# Side-chain swaps in a minibinder for a probable chorismate pyruvate-lyase

An arginine stands among the largely nonpolar strand residues of this site, where it hydrogen-bonds to the binder's backbone. It belongs to the target, a probable chorismate pyruvate-lyase from Commensalibacter. The binder is a 65-residue miniprotein with three helices. No affinity experiments support what follows; the structures and outcomes are all computed predictions.

Target sequence: MIKLCWQNYNEIKDQLSIVEKDWLFDKGSLTKRLIELSQNAFSLEILSEKKQFLREDEYTILNISSLQQAWVREVILKGNDTPWVYARSIILSDSIKENDPETLKNIGKQPLGSMLFNRGSFNRSIIEVTRYPKEIISLEYIHTYLWARRSCFKSNTQTILVQEIFLPEFWKANL

Starting binder sequence: HMTQAEIEEAFFDTLEEAYDLYLEGKQAEALQLVAKFADEQPPDNEFIGAQTDIFFLVGLPEPPQ

Modelled complex:
């Protein structure tokens, strides 16, 4: 079993280069920065979107039972058709209307589409960083750890844990 | 010169337009519309940063056939 150790800025800062700190702890839009870095050759590929059981570290930060499944979305963010960032997002909704027949029919398909109609603002938690074993993402890369960051985005009705794993080709483009 | 409130309202209007384009099968246009709006805003606008990332990472459904 792979155990991830997520650390905040003060815990990890002495192990990071200036460039790594700038990317990993940036509170701005990662996607906007990637579009700029790609010189507008940015694209997105959806790898997976389904309910599943989570890793232990995901259950812990979300403070939910390991008996629950959650909606998980995995994407690859690309610059010039090159995979730069693998992202794994866990979506929880606090306002499921279980008495609503339409909600009962659509359980498992609603979380992603409904956020656009909420118009609520998301507040972002602190950013935490880890060395992410590449075996977890099932991508074919050199056997090393990858820098990854996570934070929770919370609105009145939803919590979204976002995990962004920076792939080796990203650092080549940025270094 | 837009106020922050005006920027937020315009951004949600942009997201609605992008979502409609995406459902029509015009995915590249949808993504470019949102990215262009975000790129026109100050880089330290935390609202735009969070909402843009959420739209890209989790907001879009599987593409229609």
């Amino acid at each position: 079993m792979i155990k991830l150790c997520w650390q905040n800025y003060n815990e990890i800062k002495d192990q990071l280069s200036i460039v790594e700190k700038d990317w990993l702890f940036d509170k701005g839009s990662l996607t906007k920065r990637l579009i700029e870095l790609s010189q507008n050759a940015f694209s997105l590929e959806i790898l997976s979107e389904k309910k599943q059981f989570l890793r232990e570290d995901e259950y812990t930060i979300l403070n939910i039972s390991s008996l629950q499944q959650a909606w998980v979305r995995e994407v690859i963010l690309k610059g010039n058709d090159t995979p730069w960032v693998y992202a794994r997002s866990i979506i929880l909704s606090d306002s499921i209307k279980e008495n609503d027949p339409e909600t009962l029919k659509n359980i498992g398909k609603q979380p992603l589409g409904s956020m656009l109609f909420n118009r609520g603002s998301f507040n972002r938690s602190i950013i935490e960083v880890t060395r992410y074993p590449k075996e977890i993402i099932s991508l074919e890369y050199i056997h090393t750890y990858l820098w990854a960051r996570r934070s929770c985005f919370k609105s009145n009705t939803q919590t979204i844990l976002v995990q962004e794993i920076f792939l080796p080709e990203f650092w080549k483009a940025n270094l | 010169h837009m106020t922050q409130a005006e920027i937020e309202e315009a951004f949600f209007d942009t997201l609605e337009e992008a979502y409609d384009l995406y459902l029509e099968g015009k995915q590249a246009e949808a993504l470019q519309l949102v990215a262009k709006f975000a790129d026109e805003q100050p880089p330290d606008n935390e609202f735009i940063g969070a909402q843009t990332d959420i739209f890209f990472l989790v907001g879009l459904p599987e593409p229609p056939q």

The arginine is the target's R73. In the starting complex, binder helix 3 lies against the target's strands and its S29–T31 segment, helix 2 meets target I35, and helix 1 faces target L116, F117 and R119. Each candidate carries one swap in the binder and is compared with the baseline, the best design so far.

1. Does E16Q, in helix 1, leave binding unchanged? Prediction: yes, essentially unchanged. The glutamate forms a salt bridge with target R119, whereas the neutral glutamine finds no lasting partner. Elsewhere, binder Q32 comes to rest against target N40. The salt bridge seems to be worth little, perhaps because water competes for both charges. The starting design remains the baseline.

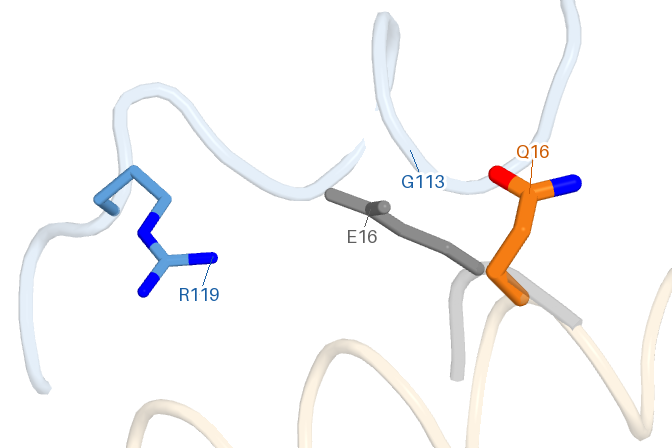
E16Q beside target G113 and R119, with the old side chain in gray, the new one in orange and target residues in blue. Throughout, dashed lines are the polar contacts of just the one model drawn; the discussion ignores those that don't recur across predictions.

2. Is G49N, in helix 3, harmful or helpful? Prediction: helpful, apparently. Glycine only grazes the target loop at G28 and S29, while asparagine settles against both residues. A small polar side chain plausibly fills empty space beside this polar loop. The gain comes even though binder D13 loses its salt bridge with target R119 and binder D53 its packing against target L30. G49N joins the baseline.

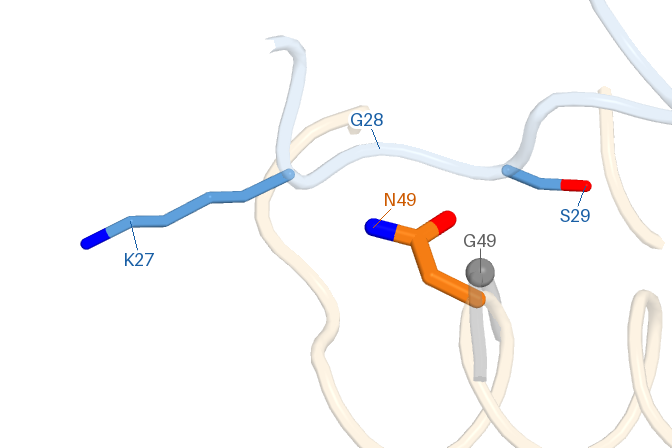
G49N with target K27, G28 and S29.

3. Would you expect G59I, at the end of helix 3, to destabilise the complex? Prediction: no, the complex is likely stabilised, and by a large margin. Glycine hardly reaches target L112 and L116, but isoleucine nestles against target M115 and L116. Covering these greasy side chains is the probable source of the gain. Other contacts shift too: binder D13 regains target R119 and binder A38 meets target K32, for example, while binder L57 leaves target V162. G59I is carried forward.

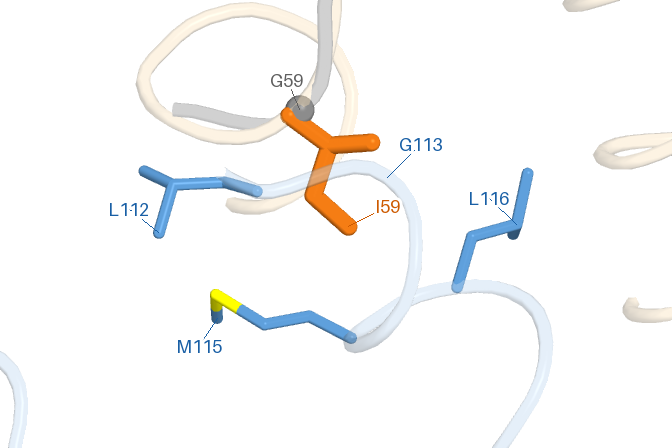
G59I among target L112, G113, M115 and L116.

4. What does A50N, in helix 3, do to the binder's affinity? Prediction: nothing meaningful; affinity holds steady. Both side chains lean on target F153, and asparagine adds a hydrogen bond to the backbone of target F122. That bond may only repay the cost of stripping water from the amide. The baseline keeps A50.

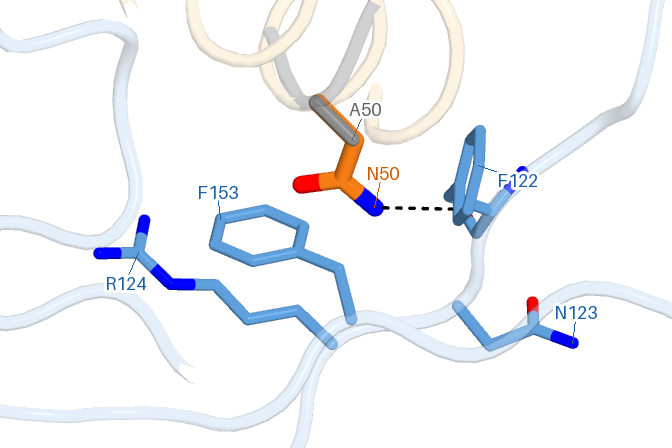
A50N near target F122, N123, R124 and F153.

5. Does L57Y, in helix 3, leave binding unchanged? Prediction: yes, about the same. Tyrosine preserves leucine's contacts with target T31 and L77 and its backbone hydrogen bond to target R73. It also reaches target A87, V162 and E164, hydrogen-bonding to the glutamate, while binder F56 picks up target L44. The cost of burying polar groups may cancel the extra packing. L57 stays.

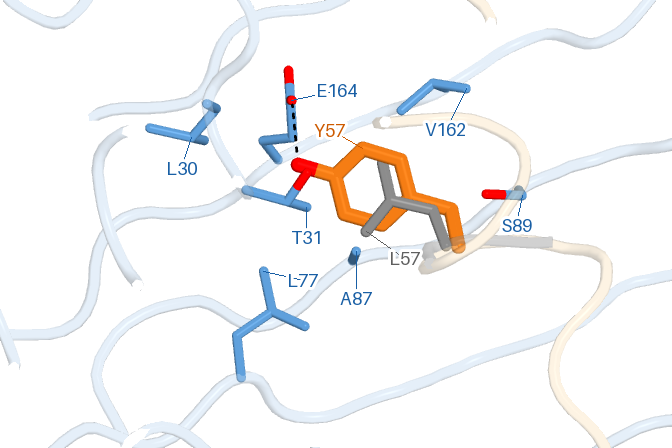
L57Y with target residues including T31, L77, A87, V162 and E164.

6. Is T52W, in helix 3, harmful or helpful? Prediction: harmful, apparently. Threonine sits against target S29, and tryptophan spreads further, onto target T31, K32 and I35. Meanwhile binder L31 loses target F42, and binder D39 no longer lies against target K32. The bulky ring seems to win its contacts by crowding helix 2 away from the target. The swap is dropped.

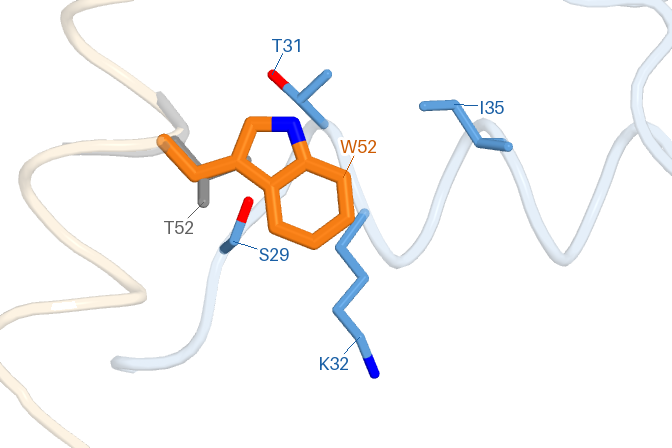
T52W beside target S29, T31, K32 and I35.

7. Would you expect L31I, in helix 2, to destabilise the complex? Prediction: no, the complex is likely stabilised. Leucine touches target F42, and isoleucine touches both F42 and I35. The two side chains are equal in size but branch differently, so a better fit to this nonpolar patch may contribute, though the added contact need not be the cause. L31I enters the baseline.

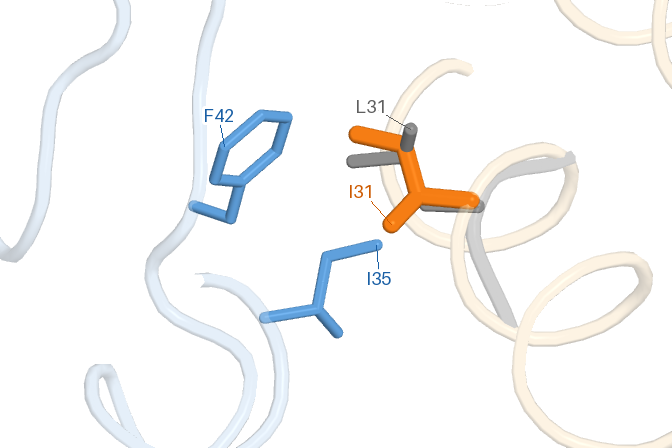
L31I with target I35 and F42.

8. What does I48V, in helix 3, do to affinity? Prediction: nothing of note. Neither side chain is in steady contact with the target, so trimming a carbon presumably takes nothing from the interface. Binder Y19 gains a contact with target F117, to no evident benefit. I48 is retained.

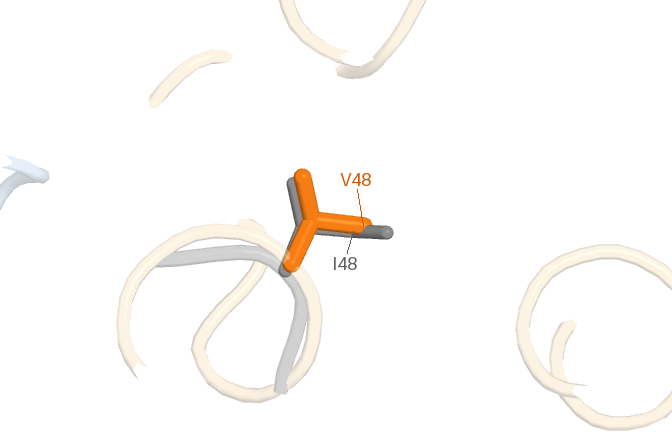
I48V, with no target residue near enough to draw.

9. Does F12H, in helix 1, leave binding unchanged? Prediction: yes, effectively unchanged. Histidine lies along target R119 as phenylalanine does, and adds a hydrogen bond to it. Among several shifts elsewhere, binder D13 loses its salt bridge to that arginine, and target L116 trades binder L15 for binder F55. Either the changes balance or this position matters little. The baseline keeps F12.

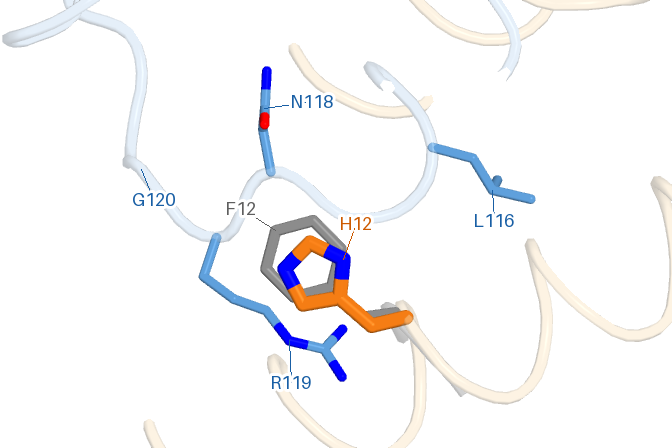
F12H near target L116, N118, R119 and G120.

10. Is E9T, in helix 1, harmful or helpful? Prediction: neither, apparently. E9 forms a salt bridge with target R119 in the starting design, but in the present baseline it only brushes that residue, as does threonine. There is probably little interaction left to lose when the charge goes. The candidate is set aside.

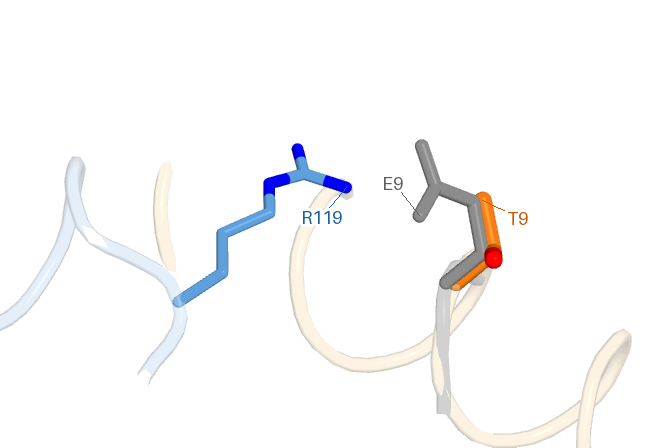
E9T beside target R119.

11. Would you expect I31Y, in helix 2, to destabilise the complex? Prediction: no, its stability likely stays the same. Tyrosine holds on to target F42 but gives up target I35, so that contact is apparently not essential. The broad ring may compensate, as may a new hydrogen bond from binder Q32 to target N40 and a contact between binder Y19 and target F117. I31 stays.

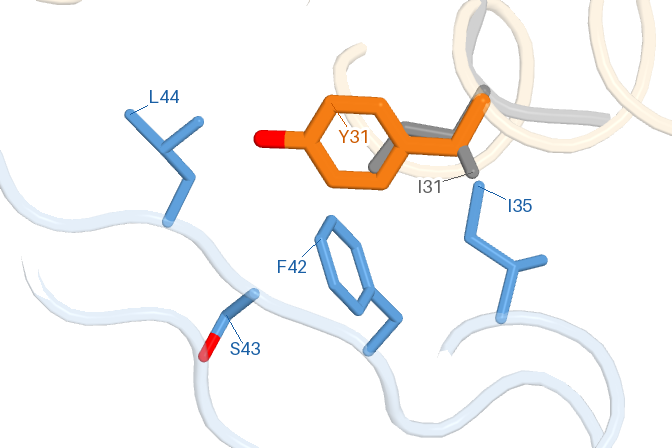
I31Y with target I35, F42, S43 and L44.

12. What does F12V, in helix 1, do to affinity? Prediction: nothing meaningful. Valine loses the ring's contact with target R119 and merely skims target F117. Binder D13 also lets go of target R119, and binder L15 and E16 of target L116, while binder L57 and I59 gain target V162 and F117, respectively. Helix 1 can seemingly loosen at little cost while helix 3 stays seated. The baseline stands.

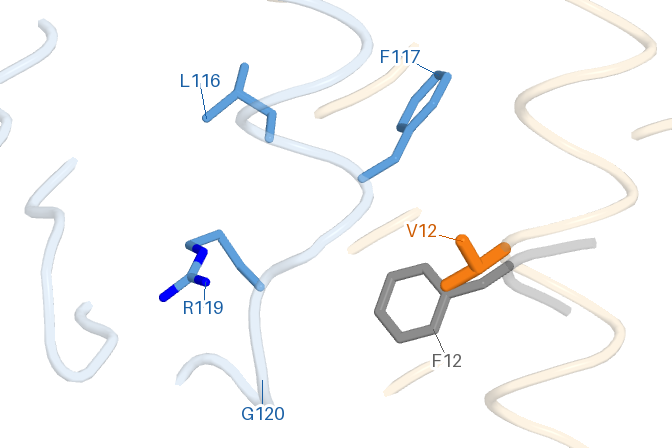
F12V near target L116, F117, R119 and G120.

13. Does E16L, in helix 1, leave binding unchanged? Prediction: yes, much the same. In this baseline the glutamate rests on target L116 and F117 as well as pairing with target R119. Leucine keeps the nonpolar contacts without the salt bridge, while binder Q32 bonds to target N40 and binder F55 meets target L116. As with glutamine, the charge looks dispensable. E16 is kept.

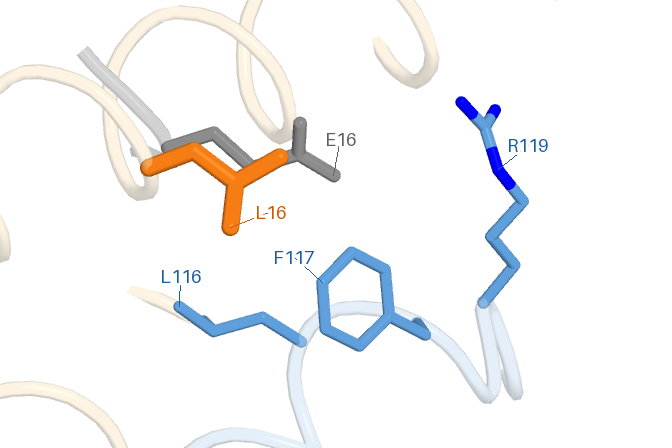
E16L beside target L116, F117 and R119.

14. Is F12G, in helix 1, harmful or helpful? Prediction: apparently neither. With no side chain, the position scarcely reaches target R119. Binder L15 and V58 lose target L116 and I160, respectively, while binder Q51 and L57 gain target F122 and V162. Glycine usually weakens a helix, so a tie even here suggests that the ring adds little to predicted binding. The swap is not adopted.

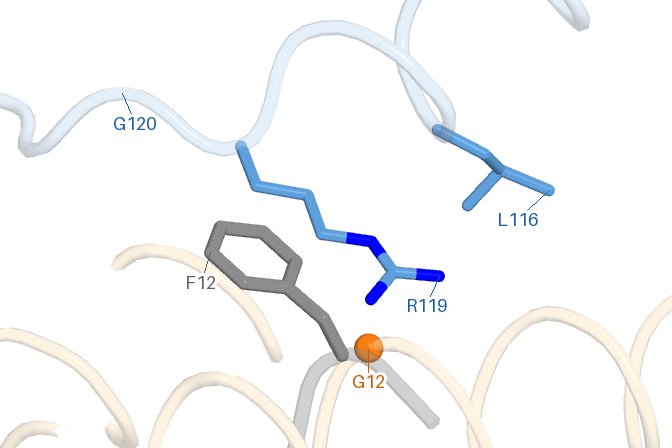
F12G with target L116, R119 and G120.

15. Would you expect D53H, in helix 3, to destabilise the complex? Prediction: yes, the complex is likely destabilised. Aspartate hydrogen-bonds to target S29 and T31 and to the backbone of target L30 and T31. These lie at the start of a helix, where free backbone NH groups suit a carboxylate. Histidine abandons that network, instead touching target L30 and F153 and bonding to target E164. Binder F56 also loses its backbone bond to target R73, and binder L57 its contact with target T31. These losses seem to outweigh both the removal of a like charge near target E164 and new contacts from binder Y19, Y22 and L23. D53 stays.

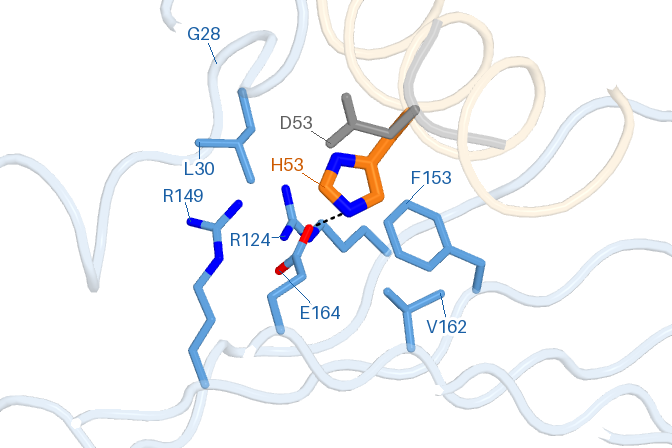
D53H among target residues including L30, F153, V162 and E164.

16. What does Y19T, in helix 1, do to affinity? Prediction: affinity holds steady. Tyrosine reaches target L116, whereas the shorter threonine makes no lasting contact. Binder L15 and E16 lose target L116 too, and binder L57 gains target V162. Binder I59 still meets L116, which may explain why the helix 1 contacts can be spared. The baseline keeps Y19.

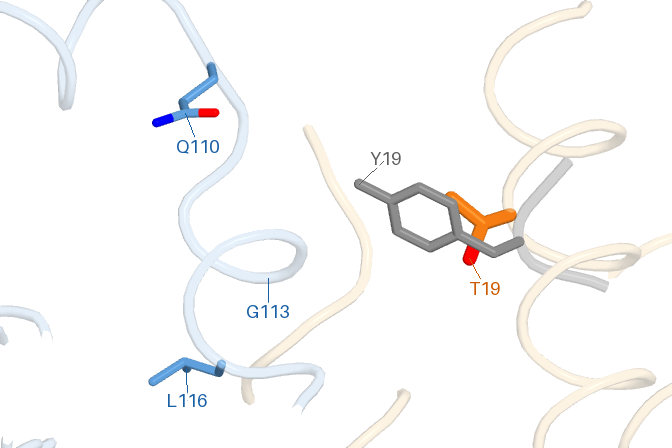
Y19T near target Q110, G113 and L116.

17. Does E9W, in helix 1, leave binding unchanged? Prediction: yes, with no real change. Tryptophan lies against target R119, which glutamate only grazes, and binder Y19 gains target F117. Aromatic rings often pair well with arginine, but this loop residue may be too exposed or mobile to reward the contact. E9 remains.

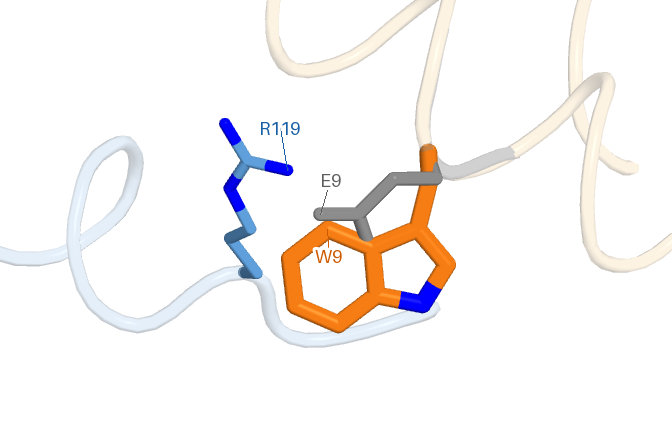
E9W with target R119.

18. Is Q51D, in helix 3, harmful or helpful? Prediction: neither, it appears. Glutamine hydrogen-bonds to the backbone of target G120, while the shorter aspartate makes only glancing contact with target G120, S121 and F122. Binder Q32 meanwhile touches and bonds to target N40. The lost bond is presumably either weak or offset by that gain. Q51 is retained.

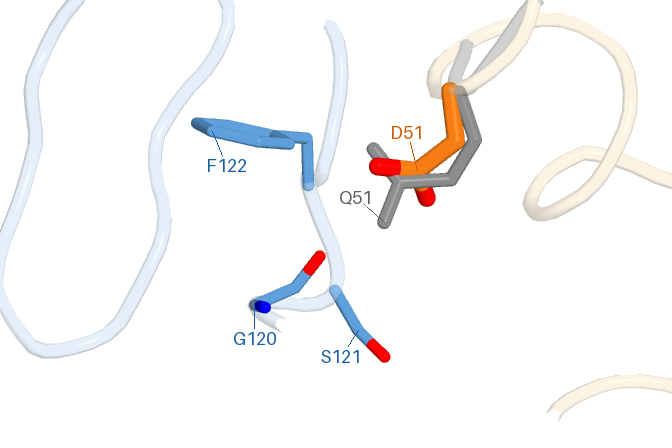
Q51D beside target G120, S121 and F122.

19. Would you expect F12D, in helix 1, to destabilise the complex? Prediction: no, stability likely stays the same. Aspartate rests against target R119 as the ring does, but forms no salt bridge despite its opposite charge. Binder E16 and Y19 slip off target L116 and binder V58 off target M115, while binder L57 gains target V162. Together with histidine, valine and glycine, this suggests a position largely indifferent to chemistry. The baseline is unaltered.

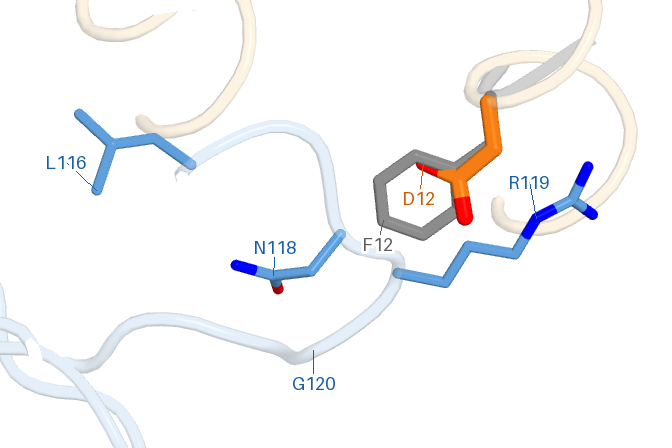
F12D near target L116, N118, R119 and G120.

The best design overall carries L31I, G49N and G59I. It is predicted to bind far better than the start, and its interface is modelled with confidence.

Final binder sequence: HMTQAEIEEAFFDTLEEAYDLYLEGKQAEAIQLVAKFADEQPPDNEFINAQTDIFFLVILPEPPQ

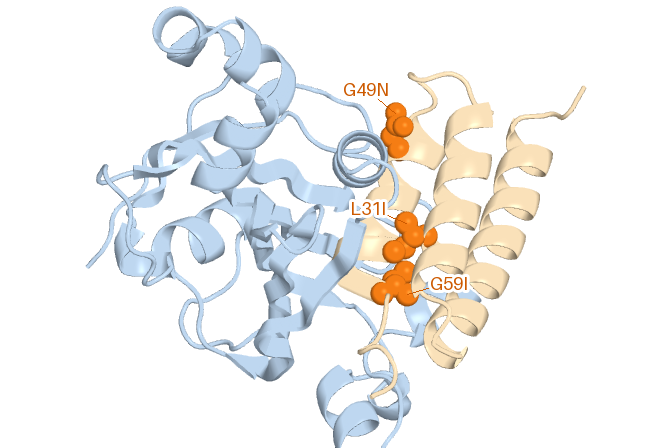
The whole final complex, with the target in pale blue, the binder in pale orange and the side chains that differ from the start as orange spheres.

The predictions favour a binder that relies on helix 3. They call for aspartate at position 53 to bond with target S29–T31, a small polar side chain such as asparagine at 49 against target G28 and S29, and, for the largest gain, a hydrophobic one such as isoleucine at 59 against target M115 and L116. Binder I54, F56 and V58 cover further nonpolar surface, and the nearby binder backbone bonds to target R73, though no swap tests these features directly. Position 57 accepts leucine or tyrosine. On helix 2, position 31 faces target F42 and does better with isoleucine than leucine, with tyrosine matching isoleucine.

The predictions argue against tryptophan's bulk at binder position 52 and against trading the aspartate network at 53 for histidine. They are indifferent to the single swaps tried at binder positions 9, 12, 16, 19, 48, 50 and 51, so extra contacts around target R119 promise little. They most favour filling the gaps beside helix 3 without crowding the contacts already there.